User: The target is a TIGR03067 domain-containing protein from a Bacteroidota bacterium, possibly just one domain of it, and the binder is a nanobody.

Target: MKLDGSWNAVDAQLGGQHIDEQYISEITLVVQNDNYESIFGGKIDKGTVKYFPYSIPMAVDMAATEGPNSGKIIKAIYKSSGGYLFVCYNITEGDRPKTFVSTPENQFYLVRYKRAQK

Starting nanobody: QVQLVETGGGLVQAGGSLRLSCAASGRTSSIFVMAWFRQAPGTEREFVALIARTGLTSYADSVKGRFVISRDNDKNMAYLQMNSLKSEDTAIYYCGAAPFPRGFFTLEPEDVDYWGQGTQVTVSS

Computed backbone of the complex, before any changes:
């Protein structure tokens, strides 16, 4: 399973706290042919994706080449469930998440995406 | 409206320590990120450290391992513990606040909604 498509956040958590609804519309992800563009707080990250589809959970690395996270590799896991895409990112340059749970202790960034409609 | 007031600046010898405080008042419930920046004469204001209300922290490479940012959400305070100070750390230190995280590893000055007036830190050899 690849992430190709345009995705709008419908909910997001950072460090176990929900991001206010007024900011959710500023969170998007576009993936095309192993390239991504991510918008977060009005800032655009661009880069490449590398998939680990046989990992359990399925995993992806997002290597930022442009934007505020340029030069960083963000390790994530992903799943499709109930018509939503869930992505759990470790934004601290630490180890890949093993579960889709965001807490104050792990500081994971957990986003629930819906595919964008044209 | 949010107001930020820095305290704790001063003169310190190289190798010494100093602790800066930033008190936020006003509509503090809108603050998600508190941060420290610094500016030496003739330079641009540069990022030092940030802390989200979740406890997530990030540091500039130049201060990693020497500076520790912390936060007391109940008191609307942020702190910067500066250890092993060098002459290169001499600057005016500014507290900043933003309502939404705009990057996970750094913050640009234009992303800061509220600034304090600054506190001088001078490191002598």
């Amino acid at each position: 399973m690849k992430l190709d498509g345009s995705w709008n956040a419908v909910d997001a958590q950072l460090g176990g706290q929900h991001i206010d609804e007024q900011y959710i519309s500023e969170i998007t992800l576009v993936v095309q042919n192993d390239n991504y563009e991510s918008i977060f707080g009005g800032k655009i990250d661009k880069g490449t994706v590398k998939y680990f589809p046989y990992s359990i959970p399925m995993a992806v690395d997002m290597a930022a080449t442009e934007g505020p996270n340029s030069g960083k590799i963000i390790k994530a896991i992903y799943k499709s469930s109930g018509g939503y895409l869930f992505v759990c990112y470790n934004i601290t340059e630490g180890d890949r998440p093993k579960t889709f749970v965001s807490t104050p202790e792990n500081q994971f960034y957990l986003v629930r995406y819906k595919r964008a409609q044209k | 409206q949010v107001q930020l007031v820095e305290t704790g600046g001063g003169l310190v010898q190289a190798g010494g320590s100093l602790r800066l405080s930033c008190a936020a008042s006003g509509r503090t419930s809108s603050i998600f990120v508190m941060a420290w920046f610094r500016q030496a004469p003739g330079t641009e204001r540069e990022f030092v450290a940030l802390i989200a209300r979740t406890g997530l922290t990030s540091y500039a490479d130049s201060v990693k391992g020497r500076f520790v940012i912390s936060r007391d959400n109940d008191k609307n305070m942020a702190y910067l513990q500066m250890n092993s100070l060098k002459s290169e750390d001499t600057a005016i230190y500014y507290c900043g606040a933003a309502p939404f995280p705009r990057g996970f590893f750094t913050l640009e000055p234009e992303d800061v909604d509220y600034w304090g007036q600054g506190t001088q830190v001078t490191v002598s050899s």

What is the site like?

Model: Numbering each chain sequentially, the target offers nonpolar side chains such as Leu14, Phe40 and Ile91 among polar ones such as Gln17, Lys43 and Gln107. All structures and binding outcomes here are computed predictions, not measurements.

User: Call the best design so far the reference, and build each mutant on it. Does the G103W mutant outperform the starting reference at binding?

Model: Yes, it is predicted to outperform it, and it becomes the reference. Gly103 in CDR3 only grazes target Phe40, whereas tryptophan rests against Phe40, Ile74, Ile91 and Tyr109. The large ring probably covers nonpolar surface that glycine cannot reach.

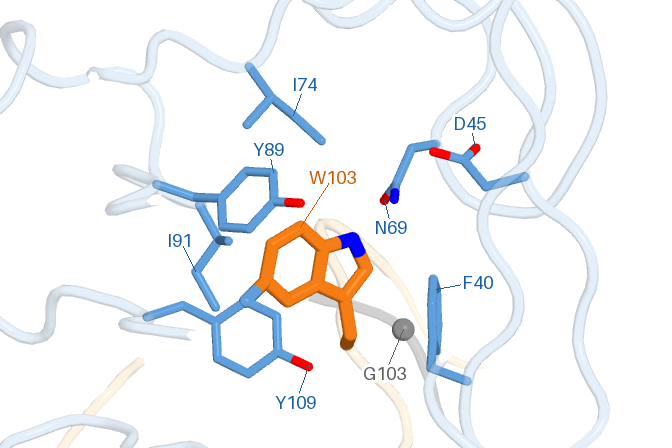
G103W near target Phe40, Ile74, Ile91 and Tyr109, with the old residue gray, the new one orange and target residues blue. Only one of the repeated predictions is pictured each time, with dashes for its possible hydrogen bonds; the discussion ignores those that don't recur across predictions.

User: Do T57P and P101W together reduce affinity?

Model: No, predicted affinity increases, and both are kept. Position 57 in CDR2 has no lasting target contact either way. In CDR3, Pro101 brushes target Phe40 and Gly41, while Trp101 lies against Leu14. The binder's Thr54, Pro99 and Arg102 also gain contacts. Better packing may explain the gain, but neither change is tested alone.

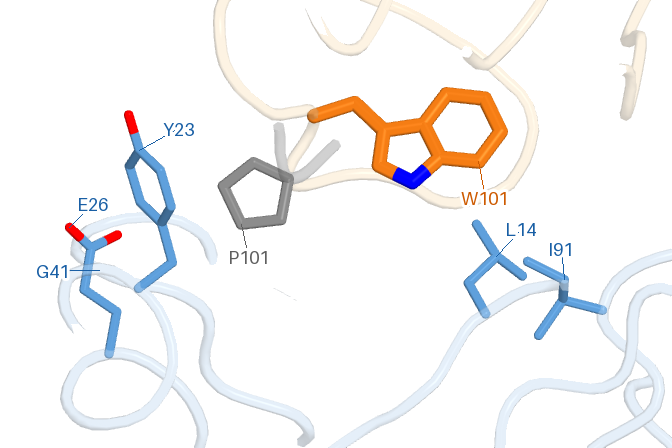
P101W with target Leu14, Tyr23 and Gly41.

User: True or false: with T54V, the nanobody no longer binds as well as the reference.

Model: True, it is predicted to bind far less well. Thr54 in CDR2 fits against target Leu14, Gly15 and Gln17 and hydrogen-bonds to Gln107, partly through backbone. The mutant has no reliable pose, but valine is similar in size, which suggests that the missing hydroxyl matters.

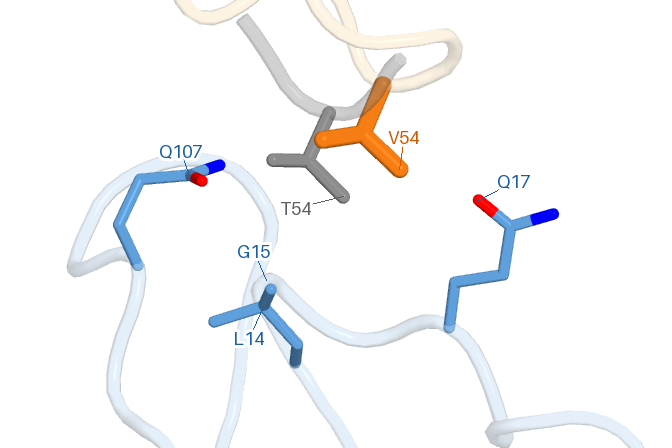
T54V with target Leu14, Gly15, Gln17 and Gln107.

User: Characterise the effect of R102A with F105H.

Model: Very unfavourable: modelled binding suffers greatly. In CDR3, Arg102 forms a salt bridge with target Glu26 and touches Phe40 and Lys43, while Phe105 sits among Asn69, Lys72, Ile74 and Ile91 through Glu93. Alanine removes charge and reach, and histidine is more polar than phenylalanine. The mutant cannot be placed confidently, and either change could be responsible.

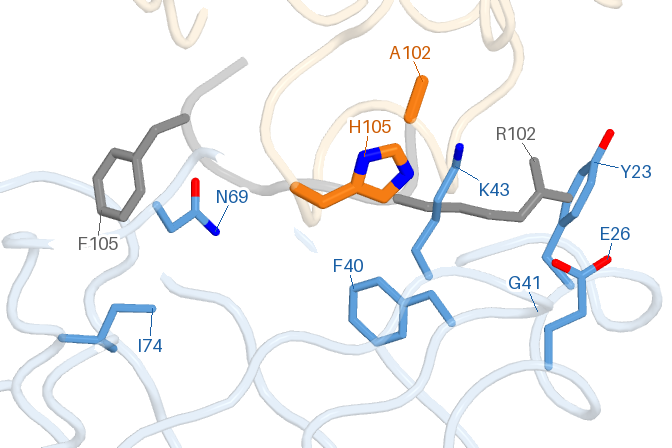
R102A and F105H laid onto the earlier pose, with target Glu26, Phe40, Asn69 and Ile74.

User: Tell me whether W103G leaves binding better or worse.

Model: Worse, by prediction, so tryptophan stays. In this reference Trp103 has different neighbours than before: target Lys43, Ile44, Asp45 and Pro68. Glycine only skims Pro68, and the binder's Arg102 loses its contacts with Glu26 and Phe40. The ring may therefore also help position the loop.

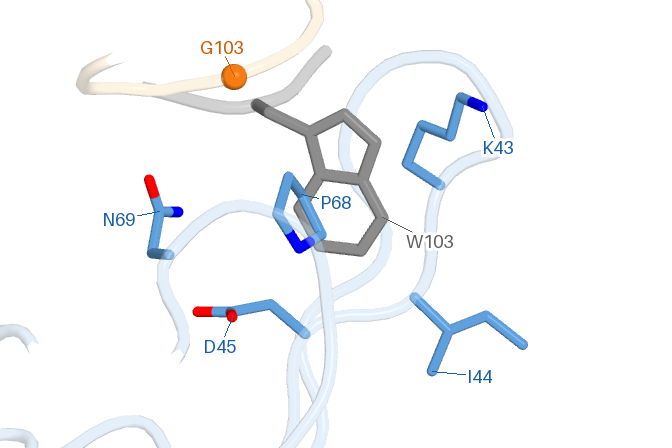
W103G with target Lys43, Ile44, Asp45 and Pro68.

User: Does the F100M mutant outperform the reference?

Model: Yes, it is predicted to bind better and becomes the new reference. Phe100 in CDR3 contacts target Ile19 and Tyr23. Methionine keeps both and adds Phe40, perhaps because a flexible chain follows this nonpolar surface more closely than a rigid ring.

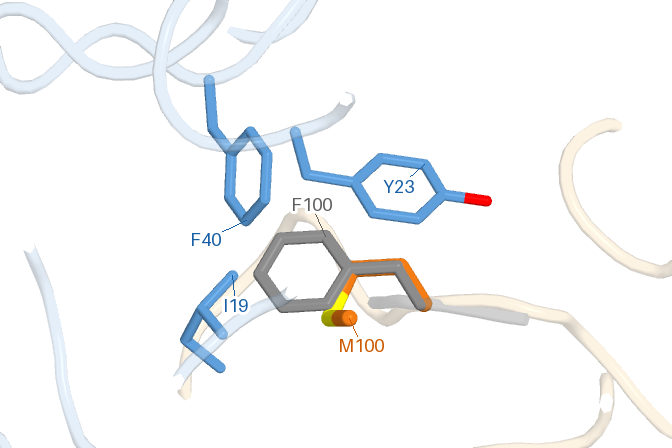
F100M with target Ile19, Tyr23 and Phe40.

User: With Met100 in place, does W103G reduce affinity?

Model: Yes, predicted affinity falls sharply. Packing against target Lys43, Ile44, Asp45 and Pro68 gives way to a glancing contact with Phe40, and the binder's Arg102 again loses Glu26 and Phe40. Met100 apparently cannot make up for the missing ring.

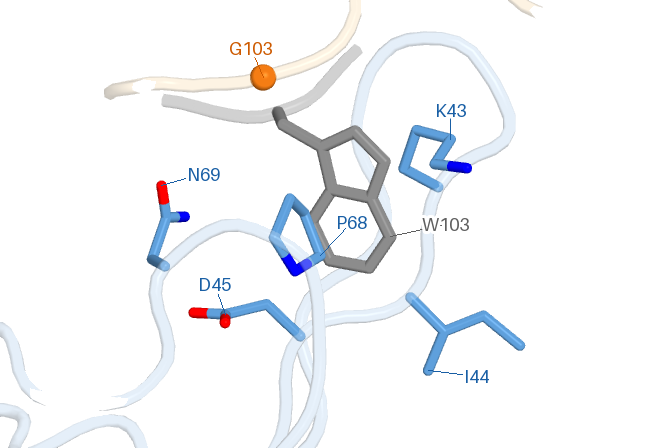
W103G beside target Lys43, Asp45, Pro68 and Asn69.

User: True or false: with W101F, the nanobody no longer binds as well.

Model: True, it is expected to bind less well. Phenylalanine keeps target Leu14 and even adds Ile19, Phe40 and Tyr109, so its own contacts do not explain the decline. The cost may lie elsewhere in the binder: Leu56 trades target Leu14 for Thr92, and Arg102 leaves Phe40 and moves its salt bridge from Glu26 to Asp45.

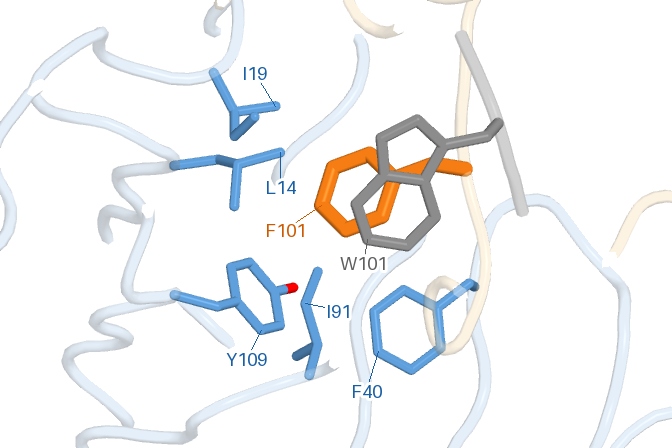
W101F with target Leu14, Ile19, Phe40 and Tyr109.

User: Characterise the effect of T54V on the current reference.

Model: Unfavourable again: computed binding suffers severely, and no dependable pose emerges. Valine puts a methyl where threonine has a hydroxyl, presumably weakening the hydrogen bonding to target Gln107.

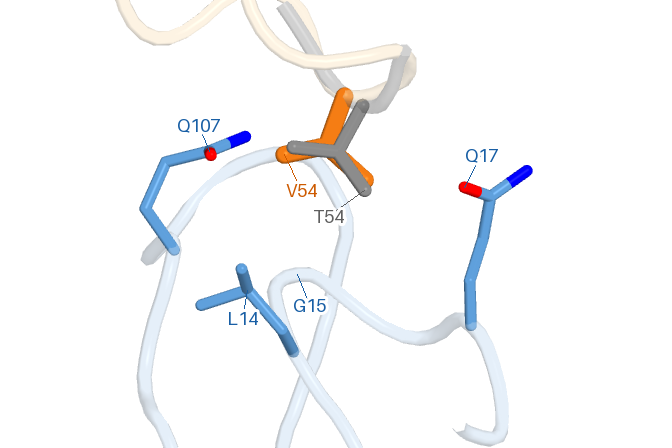
T54V beside target Gly15, Gln17 and Gln107.

User: Does T54R leave binding better or worse?

Model: Far worse in the prediction, with no trustworthy pose. Arginine can donate hydrogen bonds, but it is long and charged, and probably does not fit threonine's place between target Leu14, Gly15, Gln17 and Gln107.

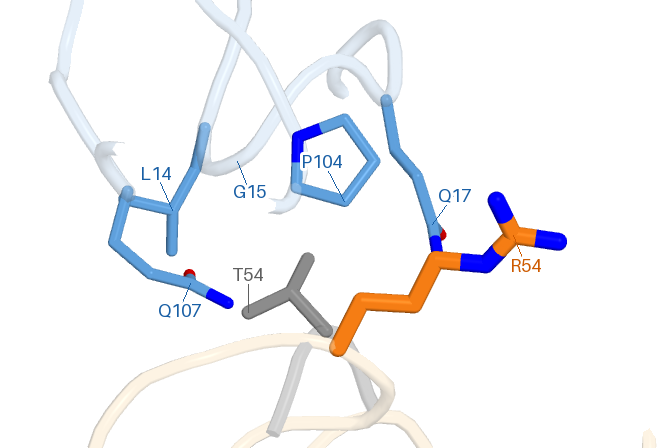
T54R laid onto the earlier pose, with target Leu14, Gln17, Pro104 and Gln107.

User: Does the L56A mutant outperform the reference?

Model: No, it is predicted to underperform by a wide margin. Leu56 in CDR2 spans target Leu14, Ile91 and Gln107, while alanine reaches only Gln107, likely leaving a gap over the nonpolar pair. The binder also loses Arg53's hydrogen bond to target Gln17 and Glu108's salt bridge to Lys43.

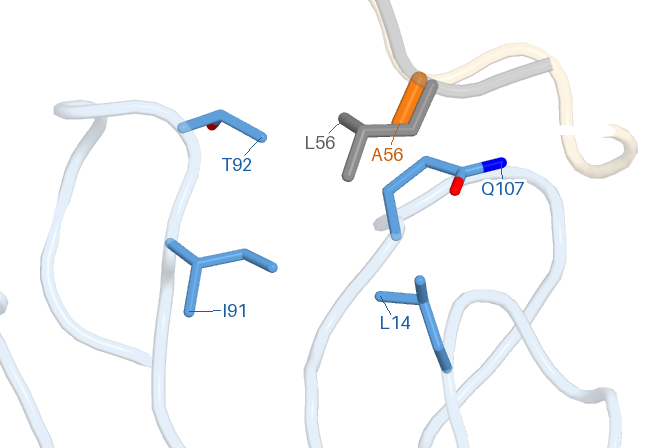
L56A with target Leu14, Ile91 and Gln107.

User: Do R102I and F105E together reduce affinity?

Model: Yes, computed affinity drops steeply, and the pose shifts. Ile102 lies against target Leu14, Phe40 and Tyr109 but cannot form arginine's salt bridge with Glu26. Glu105 gives up the ring's broad packing and brings a negative charge near target Glu93. Both look costly, though their shares cannot be separated.

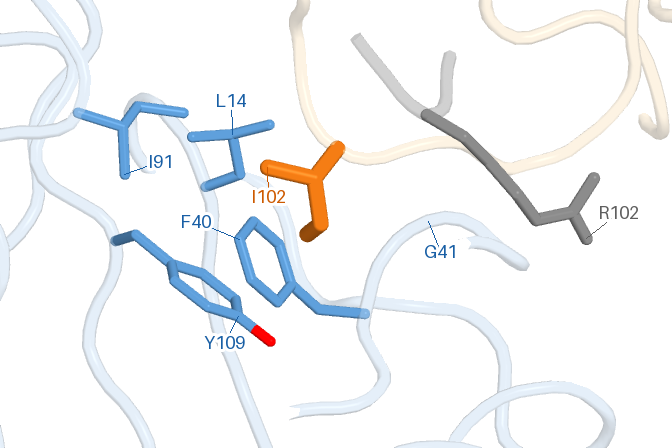
R102I with target Leu14, Phe40 and Tyr109, the old binder laid onto the new pose.

User: True or false: with E110K, the nanobody no longer binds as well.

Model: True, modelled binding is much weaker. Glu110 in CDR3 forms a salt bridge with target Lys43, and lysine likely turns that attraction into repulsion. The binder's Glu108 also loses its bridge to Lys43, and Leu56 parts from target Leu14.

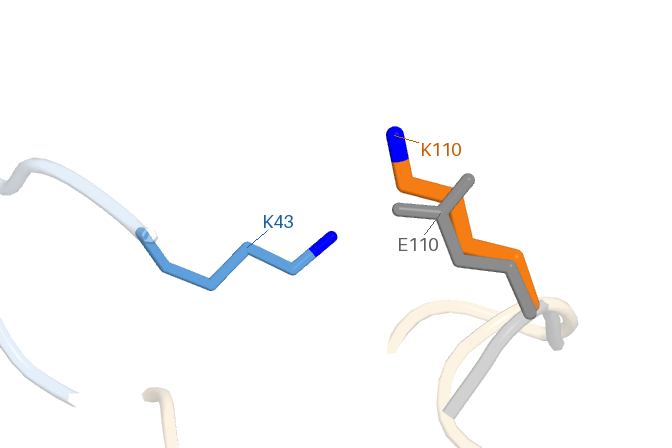
E110K with target Lys43.

User: Characterise the effect of T54N.

Model: Strongly unfavourable: predicted binding suffers, and the pose is uncertain. Asparagine is polar, but its amide is larger than a hydroxyl and points differently. Taken with valine and arginine, this suggests that the spot beside target Gln107 needs both threonine's compact shape and its hydroxyl.

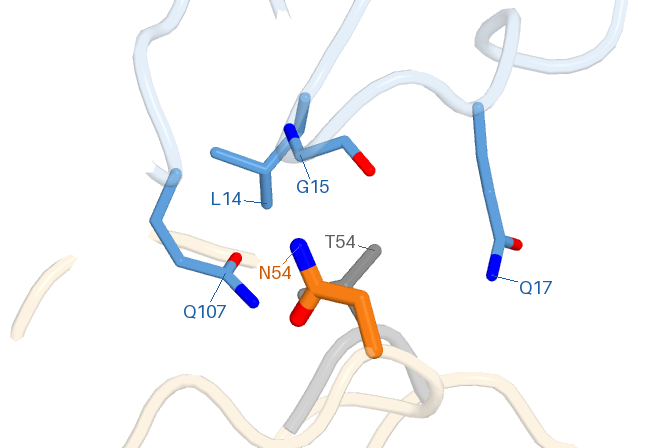
T54N laid onto the earlier pose, with target Leu14, Gly15, Gln17 and Gln107.

User: Tell me whether L56T leaves binding better or worse.

Model: Much worse, as modelled. Threonine hydrogen-bonds to target Gln107 but loses Leu14 and Ile91. As with alanine, the binder's Arg53 hydrogen bond and Glu108 salt bridge disappear. Polar contacts seem a poor substitute for leucine's nonpolar reach.

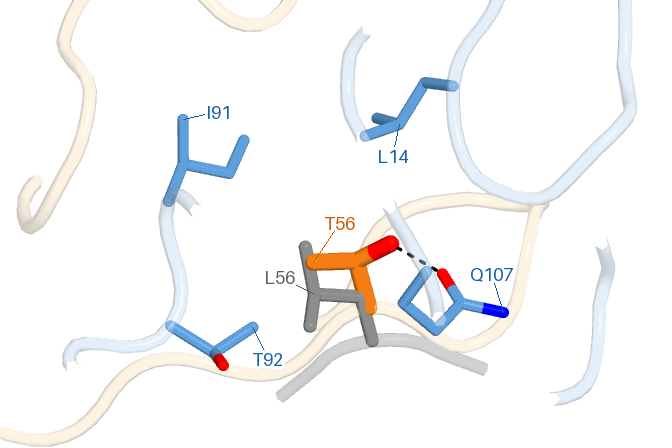
L56T with target Leu14, Ile91 and Gln107.

User: Does the P99I mutant outperform the reference?

Model: No, its predicted binding is far poorer. Pro99 in CDR3 only grazes target Tyr23, and isoleucine gains a backbone hydrogen bond there. However, the binder's Leu56, Met100 and Arg102 lose target Leu14, Phe40 and Glu26, respectively. Proline's rigidity may hold the loop in a useful shape.

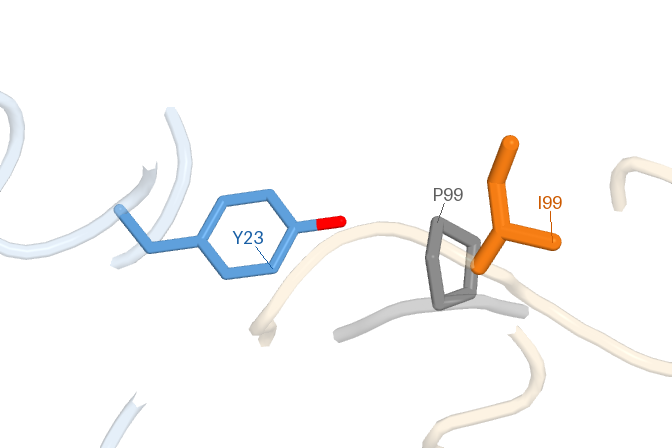
P99I with target Tyr23.

User: Which design is best overall?

Model: The one carrying T57P, F100M, P101W and G103W. It is predicted to bind far better than the start, with a confidently modelled interface.

Its sequence: QVQLVETGGGLVQAGGSLRLSCAASGRTSSIFVMAWFRQAPGTEREFVALIARTGLPSYADSVKGRFVISRDNDKNMAYLQMNSLKSEDTAIYYCGAAPMWRWFFTLEPEDVDYWGQGTQVTVSS

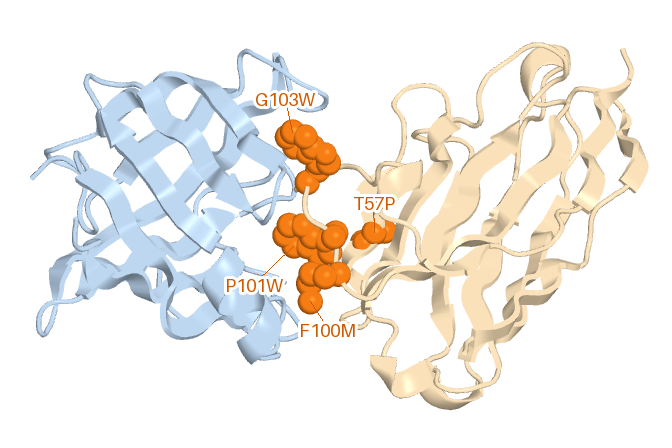
The final complex, with the target pale blue, the binder pale orange and side chains that differ from the start as orange spheres.

User: What does this target want from a binder?

Model: In CDR2, the predictions favor a compact, hydroxyl-bearing Thr54 beside target Gln107, and a nonpolar Leu56 long enough to reach Leu14 and Ile91.

In CDR3, they favor rigid Pro99, flexible Met100 against target Ile19, Tyr23 and Phe40, and large tryptophan rings at 101 and 103, although Trp101's original gain is shared with Pro57. Acidic Glu110 suits target Lys43, which also pairs with the binder's Glu108 and Asp111. The binder's charged Arg102 and aromatic Phe105 look worth keeping, though they are only changed together.

The predictions argue against replacing Thr54 or Pro99, shrinking positions 56, 101 or 103, and placing a positive charge at 110. They also caution against judging a change by its own new contacts, since these can come with losses elsewhere in the interface.